A minibinder against the DNA mismatch repair protein MutS

The target is MutS from Bacteroidota, a protein that recognizes mispaired DNA bases; the sequence used may cover just one domain. The site spans several helices, a short strand and neighboring loops, including the N-terminus. All structures and outcomes here are computer predictions, and none has been confirmed by experiment.

Target sequence: MPVGFPEPVPTHQESFNVTGLYDPCLALTAGHQLVGNDISGDKKLLFIITGVNRGGKSTFLRSVGIAQLMMQSGIFVAATKFKSNPAGHIATHFKKEEDRSMNSGKFDEELHRMNEIVRHLKKGDFVLFNESFAATNEKEGSDVATQIVSALQLSNIKVFFVTHLYDFAFSYYQNKTDSILFLQASREKDTQIGKLTEGFPLPTSFAEDLYNKIFE

Starting binder: DDDDDDESERTARRKNPDGDEVELILRYDEDEDTLSIRPFTDGDDHVEVFHIYLAADGLELHASMEEDSRD

Computed backbone of the complex, before any changes:
């Protein structure tokens, strides 16, 4: 399996530059070479990942978290190049597997977990969100995600956010700054499965596409 | 009786900028959702093994000194 030497950078140099980043757990189970991700993230603090299900979004998050932990422990990384800032903490806020439906009890649980994370975060920490705040309607989930991510940006916390909350992702895209990178998981004919590309947020439903076509 | 191995294991080699190689053994346990990283060491009775737990609550790294079991 290809591995690389990590390149930690000082905290005042915000960086996330990776070449051939892959999930070593998936590579071990698949028994063959994986398609790695290439991310050029100098001065990026917010990475918003959208796109189709099973397009490699969750795999990408896991690859980032594993590589970051391995770098900070002084071992190799599952990448050809991995240039990143050392973090004090790497927090995760993943959608729990037992709940794939919207209900208020699960949304309250997500908010409680997020409150515990925020109480312990410091400048230079990493947060990985996997489909967070999806246990409610899209408007409420997007409003909460926006409030939390805005607070994390003010605290200079590096954020990776995999989401289907289109309103959230698109609002950041409309007001994008140089500190934000937008990544998409696509199944277009020229895109390898599991490889993220830089691009605009992908819409979450055909109903939104149809509405825009009619009322434009 | 059939221990279908939900574990997968591979040797990884890291090439340092100076050209030296370091050999590591990676093992993934699908049932425990755990990645184990064991360095290849010469003649030591114990090696530091890193475990990354990937289940439900996110990512946790633990290190432990374990007996060298390559024999």
């Amino acid at each position: 399996m290809p591995v690389g030497f990590p390149e930690p950078v000082p905290t005042h140099q915000e960086s996330f530059n990776v070449t051939g980043l892959y999930d070593p757990c998936l590579a071990l189970t698949a028994g063959h070479q994986l398609v790695g991700n290439d991310i050029s993230g100098d001065k990026k603090l917010l990475f918003i990942i959208t796109g189709v299900n099973r397009g490699g979004k969750s795999t990408f998050l896991r690859s980032v978290g594993i590589a970051q932990l391995m770098m900070q422990s002084g071992i190799f990384v599952a990448a050809t190049k991995f240039k990143s800032n050392p973090a004090g903490h790497i927090a995760t806020h993943f959608k729990k597997e037992e709940d794939r439906s919207m209900n208020s009890g699960k949304f309250d649980e997500e908010l409680h977990r997020m409150n515990e994370i925020v109480r312990h975060l410091k400048k230079g920490d990493f947060v990985l969100f996997n489909e967070s705040f999806a246990a409610t309607n899209e408007k409420e989930g997007s409003d909460v995600a926006t409030q939390i991510v805005s607070a994390l940006q003010l605290s200079n916390i590096k954020v990776f956010f995999v989401t289907h909350l289109y309103d959230f992702a698109f609002s950041y895209y409309q007001n994008k700054t140089d500190s934000i990178l937008f990544l998409q998981a696509s199944r277009e004919k020229d895109t390898q499965i599991g490889k993220l590309t830089e691009g605009f947020p992908l819409p979450t439903s055909f109903a939104e596409d149809l509405y825009n076509k009619i009322f434009e | 009786d059939d221990d279908d191995d939900d574990e997968s294991e591979r040797t990884a080699r890291r090439k340092n900028p100076d050209g030296d190689e370091v050999e590591l053994i990676l093992r993934y346990d699908e049932d425990e959702d755990t990645l184990s990283i064991r360095p290849f060491t010469d003649g030591d009775d114990h090696v530091e093994v890193f475990h990354i737990y990937l289940a439900a609550d996110g990512l946790e790294l633990h290190a432990s000194m374990e007996e060298d079991s390559r024999d």

The 71-residue binder, which is the first running best, lays its strands across the site. Its Leu26, Tyr28 and Leu35 cover the target's Pro24 to Thr29 region, while its Ile37, Ile52 and Leu59 meet the helix carrying the target's Ile66, Leu69 and Met70. Every replacement is made in the binder.

When it comes to L26F, predicted binding stays about where it was. Leucine in this second-strand position touches the target's Leu28 and Phe76; the larger ring keeps Leu28, leaves Phe76 and reaches Met1, Val3 and Met70. Lost contacts with the target's Thr29 may offset the wider reach.

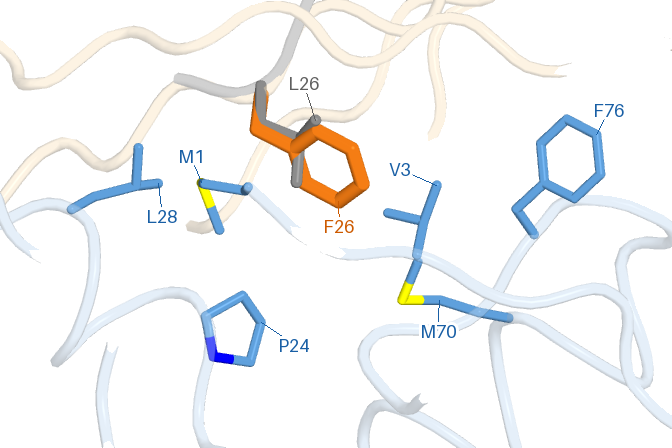
L26F is shown near target Met1, Val3, Leu28, Met70 and Phe76, with the old side chain gray, the new one orange and target residues blue. Throughout, dashed lines are the polar contacts of just the one model drawn; the text counts only contacts that most of the models share.

In the candidate with R14N, Y28I and E30L, predicted recognition of the target is far poorer than in the running best. The binder's Arg14 had rested on the target's Phe76, Tyr28 on Cys25, Leu28 and Thr29, and Glu30 on Thr29. No reliable complex emerges, so the loss cannot be traced to any one replacement.

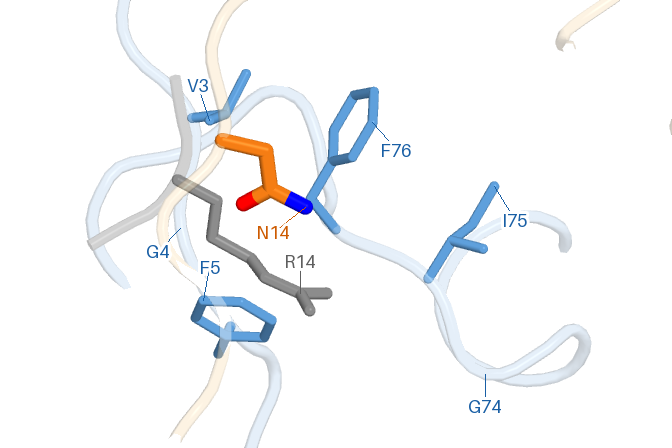
R14N is shown with target Val3, Phe5, Ile75 and Phe76.

Judged against the running best, the candidate with Y28N, L35F and I37T has a looser modelled hold. Tyr28 and Leu35 had shared the target's Cys25, and Ile37 had met its Met70, Ile75 and Phe76. Smaller, more polar side chains at 28 and 37 plausibly suit this greasy surface poorly, but the new placement is too uncertain to tell.

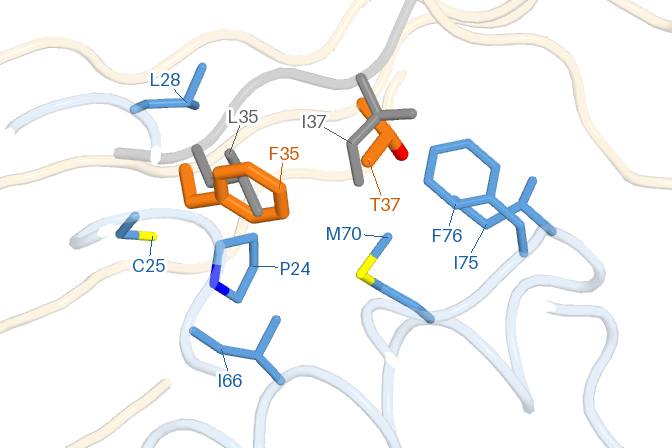
L35F and I37T are shown with target Pro24, Cys25, Met70, Ile75 and Phe76.

If you make L59P, predicted binding stays roughly put. Leucine lies against the target's Gly65, Leu69 and Thr92, whereas proline touches Ile117 and forms a backbone hydrogen bond with Thr92. The binder's Leu61 gains a backbone bond to the target's Ile90, which may compensate.

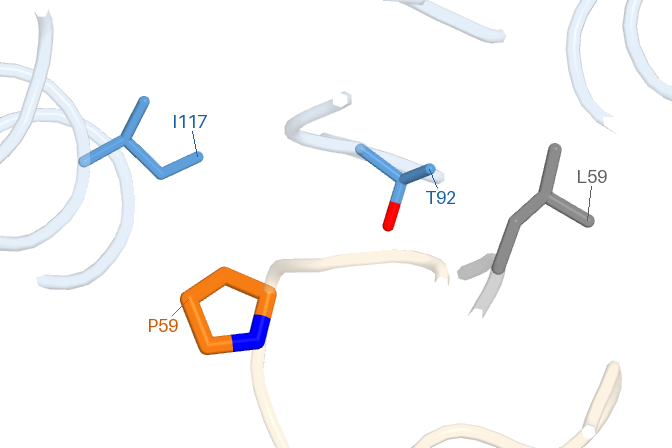
L59P is shown with target Thr92 and Ile117, the old binder overlaid on the new pose.

Predicted affinity for the candidate with R13K, L26M and L35M goes down. Position 13 only grazes the target either way. Both methionines keep the leucines' partners, Met26 adding the target's Met1 and Met35 its Leu28, while the binder's Tyr28 leaves Thr29. Flexible methionines may cost more to hold still, but the contacts offer no clear explanation.

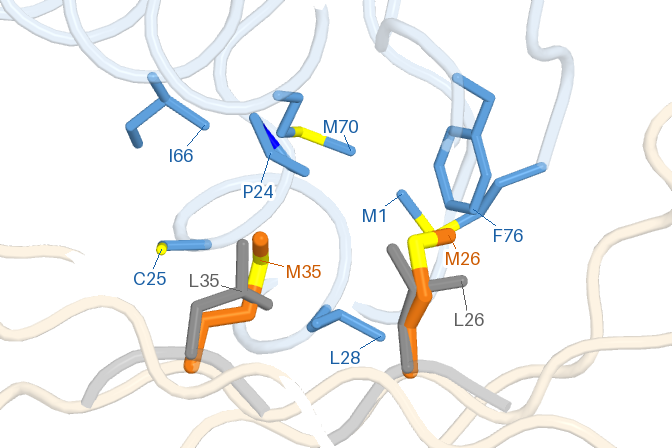
L35M and L26M are shown with target Met1, Pro24, Cys25, Leu28 and Phe76.

Computed affinity after R10N, D57N and L61H is reduced. Arg10 had lain along the target's Met1, Leu28 and Gly31, hydrogen bonding to the Gly31 backbone; the shorter asparagine reaches only Met1. Position 57 still brushes the target's Thr92, and His61 sets a polar ring against Leu69 in place of leucine. Thinner nonpolar coverage could be the cause, though no replacement is isolated.

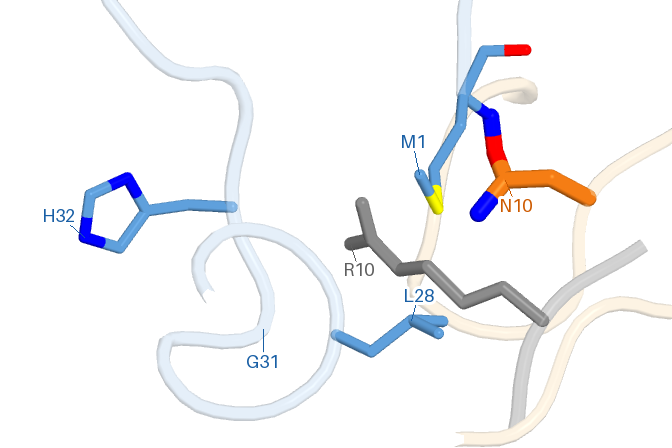
R10N is shown with target Met1, Leu28, Gly31 and His32.

With L26F, E60Y and H62Y together, predicted binding gets better, and all three pass into the running best. Phe26 contacts the target's Met1, Val3, Pro24, Leu28 and Met70. Tyr60 rests on the target's His89, where glutamate had no lasting partner, and position 62 makes no stable contact before or after. Since L26F alone changed little, the gain probably needs at least one tyrosine, perhaps through the ring against His89.

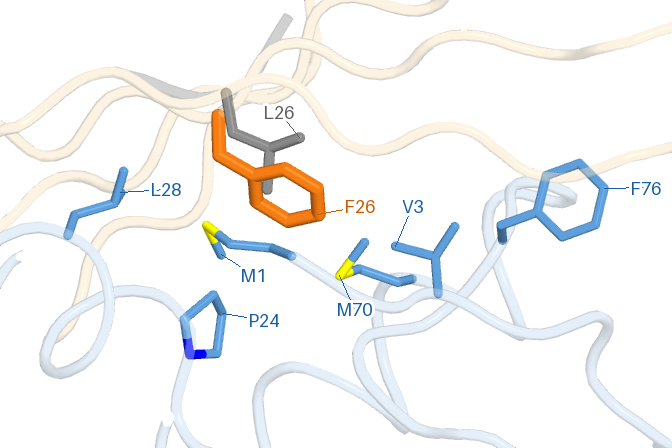
L26F is shown with target Met1, Val3, Pro24, Leu28, Met70 and Phe76.

In the S8Y candidate, modelled recognition is about equal to that of the running best. Serine in this binder loop hardly reaches the target's Leu28, while tyrosine covers Leu28 and Thr29. The binder's Glu30 loses Thr29, so one contact may simply displace another.

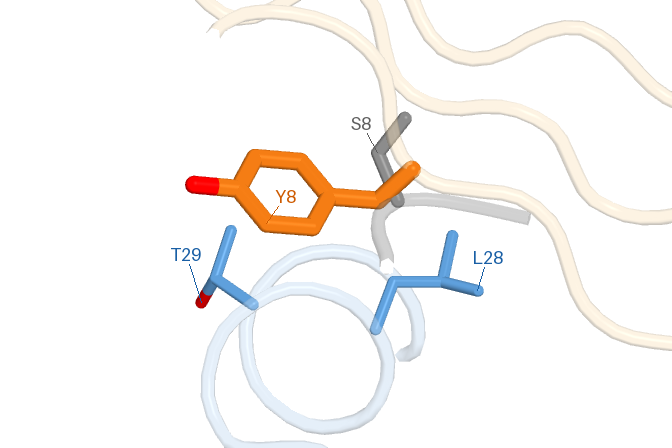
S8Y is shown with target Leu28 and Thr29.

Against the running best, the I37S candidate's predicted hold is far looser. Isoleucine in the third strand sits against the target's Met70 and Ile75, which serine only skims. The binder's Phe26 and Leu35 also lose contacts, and its Ala56 loses a backbone bond to the target's Phe94. A small polar group probably leaves a gap in the hydrophobic center, consistent with the decline of the candidate containing I37T.

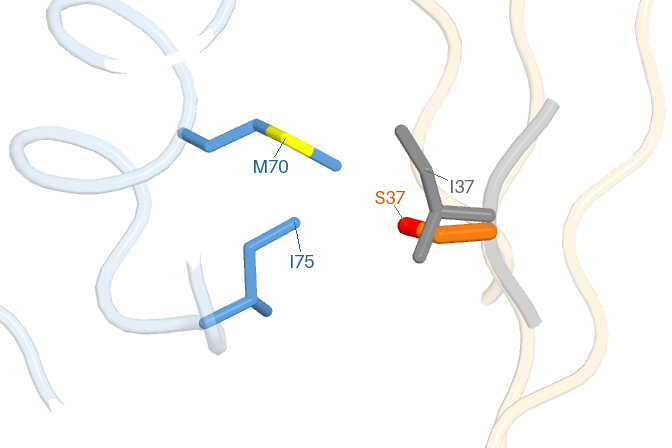
I37S is shown with target Met70 and Ile75.

If you combine S8Y, Y28F and G58A, expected binding barely moves. Tyr8 again covers the target's Leu28 and Thr29, Phe28 keeps all of tyrosine's partners, and Ala58 preserves the backbone bond to the target's Thr92. The binder's Tyr60 leaves His89. At position 28, the ring appears to matter more than the hydroxyl.

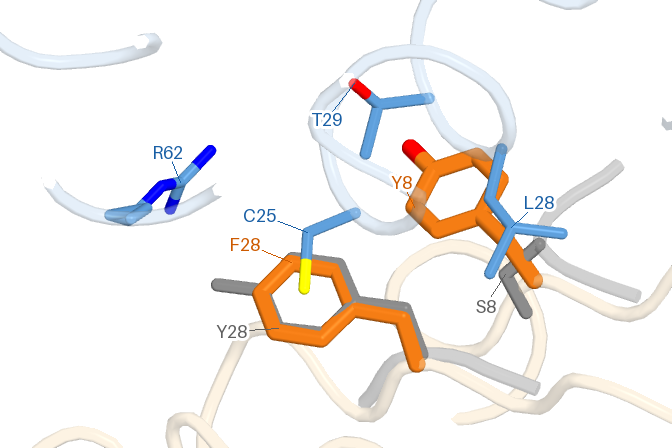
Y28F and S8Y are shown with target Cys25, Leu28, Thr29 and Arg62.

Predicted affinity for the candidate with V22E, A55L and L59V drops sharply. Val22 had touched the target's Phe76, while the backbones of Ala55 and Leu59 had bonded to its Thr92 and Ile90, respectively. A charge beside Phe76 or altered bulk along the target's strand could be responsible, but there is no dependable model of the complex to check.

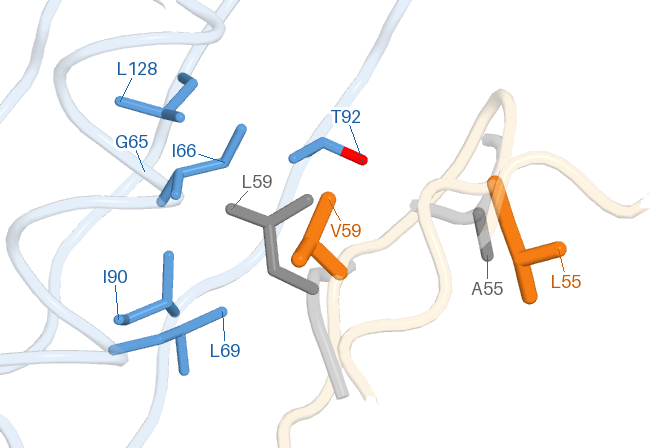
L59V and A55L are shown with target Gly65, Ile66, Leu69, Ile90 and Thr92.

After L24V, computed affinity is essentially unchanged. Valine touches the target's Phe76 as leucine does, and the binder's Phe26 and Ile37 pick up that ring as Val22 lets go. The neighbors seem able to accommodate a smaller nonpolar side chain.

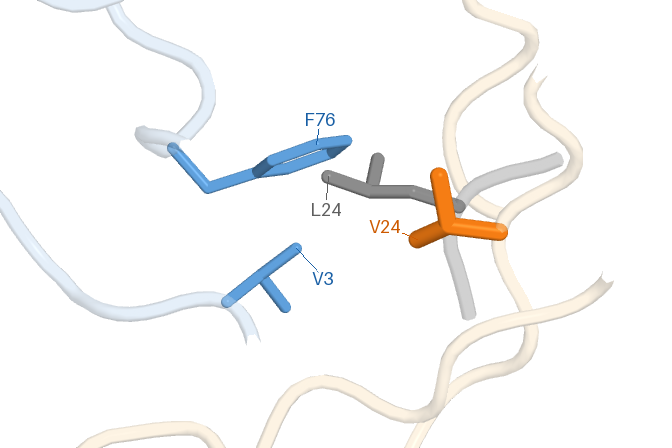
L24V is shown with target Val3 and Phe76.

As for P17R, predicted binding gets better, and this candidate becomes the running best. Proline in this loop has no persistent target contact, but arginine reaches the target's Phe5, and the binder's Thr11 gains a backbone bond with Met1. Arginine suits an aromatic face, and removing proline may also free the loop to settle near the target's N-terminus.

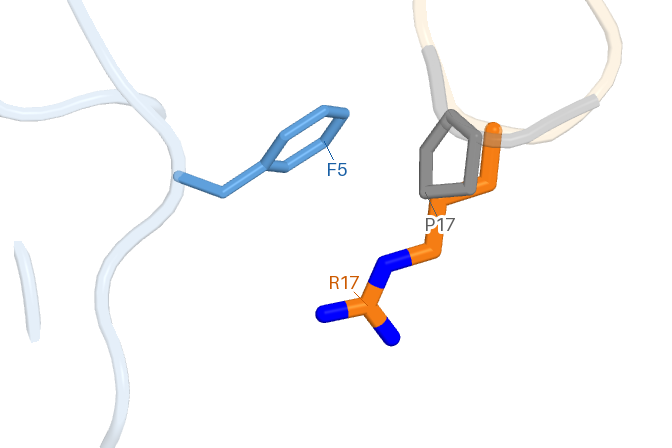
P17R is shown with target Phe5.

In the candidate with R10L, L24M and V49I, predicted recognition improves over the running best, and all three are kept. Leu10 retains arginine's contacts with the target's Met1 and Leu28, Met24 stays on Phe76, and position 49 remains without a regular partner. The binder's Pro39 gains the target's Ile75 and its Phe40 gains Val3 and Phe76, although Arg17 leaves Phe5. Better hydrophobic packing may explain the gain, but no single replacement can claim it.

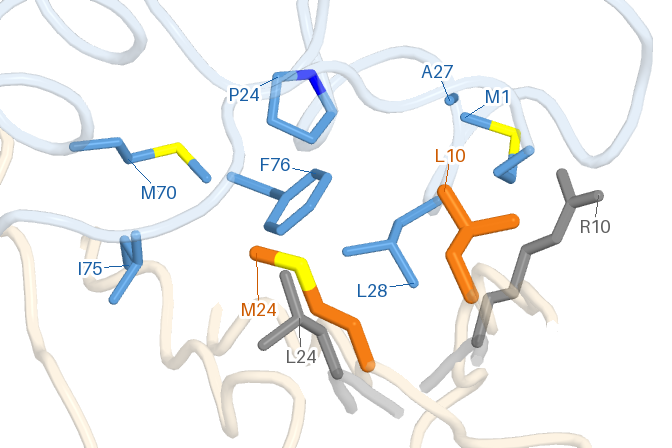
R10L and L24M are shown with target Met1, Leu28 and Phe76.

Judged against this running best, the S8Y candidate's modelled hold is far looser. Tyrosine once more extends serine's faint contact to cover the target's Leu28 and Thr29, and Glu30 again loses Thr29. Now the binder's Arg14 also loses Phe76 and its Phe40 loses Val3. The local contacts do not explain why a previously tolerated replacement fails; the surrounding sequence seems to matter.

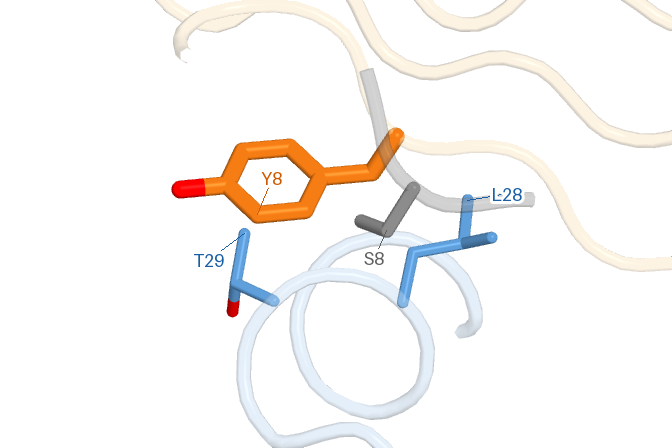
S8Y is shown with target Leu28 and Thr29.

If you make L59P in this running best, predicted binding goes down steeply. Leu59 here touches the target's Gly65, Leu69, Ile90 and Thr92 and forms a backbone bond with Ile90. Proline, which has no backbone NH, again settles on Thr92 and Ile117. The binder shifts, and its Leu35, Pro39 and Phe40 lose contacts. This design may depend on an alignment with the target's strand that the starting binder did not need.

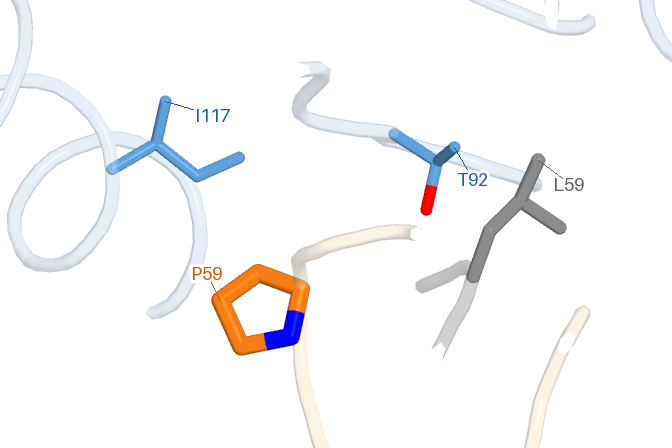
L59P is shown with target Thr92 and Ile117, the old binder superposed on the new pose.

The best design overall carries R10L, P17R, L24M, L26F, V49I, E60Y and H62Y. It is predicted to bind far better than the starting binder, with a confidently modelled interface.

Final binder: DDDDDDESELTARRKNRDGDEVEMIFRYDEDEDTLSIRPFTDGDDHVEIFHIYLAADGLYLYASMEEDSRD

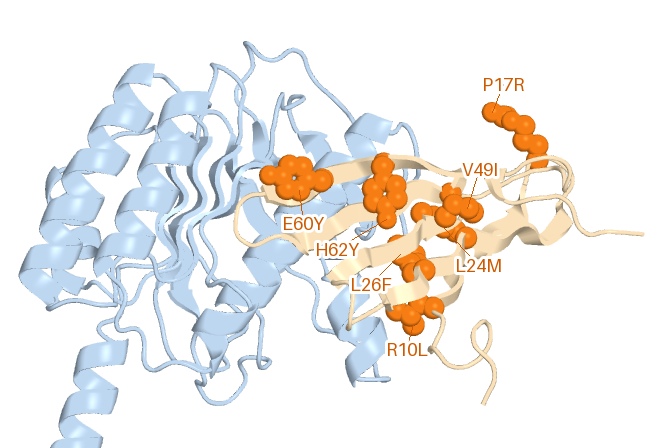
The final complex is shown with the target pale blue, the binder pale orange and side chains that differ from the start as orange spheres.

The predictions favor a broad nonpolar binder face. At its center, they favor isoleucine at 37 against the target's Met70, leucine at 35 on Pro24 and Cys25, and an aromatic ring at 28 over Cys25, Leu28 and Thr29. The binder's Phe50, Ile52 and Leu54, never varied, extend this face over the target's Ile66, Leu69 and Ile75. Toward the target's N-terminus and Phe76, the favored combination has Leu10, a nonpolar residue at 24, Phe26 and Phe40, with arginine preferred to proline at 17. On the other side, binder positions 55 to 59 supply backbone bonds along the target's Ile90 to Phe94, with leucine at 59 and Tyr60 beside His89.

The predictions weigh against a small polar residue at 37 and, less certainly, against losing the ring at 28. In the final design they also disfavor tyrosine at 8 and proline at 59, so a replacement that is harmless in one binder needs checking again once the sequence has changed.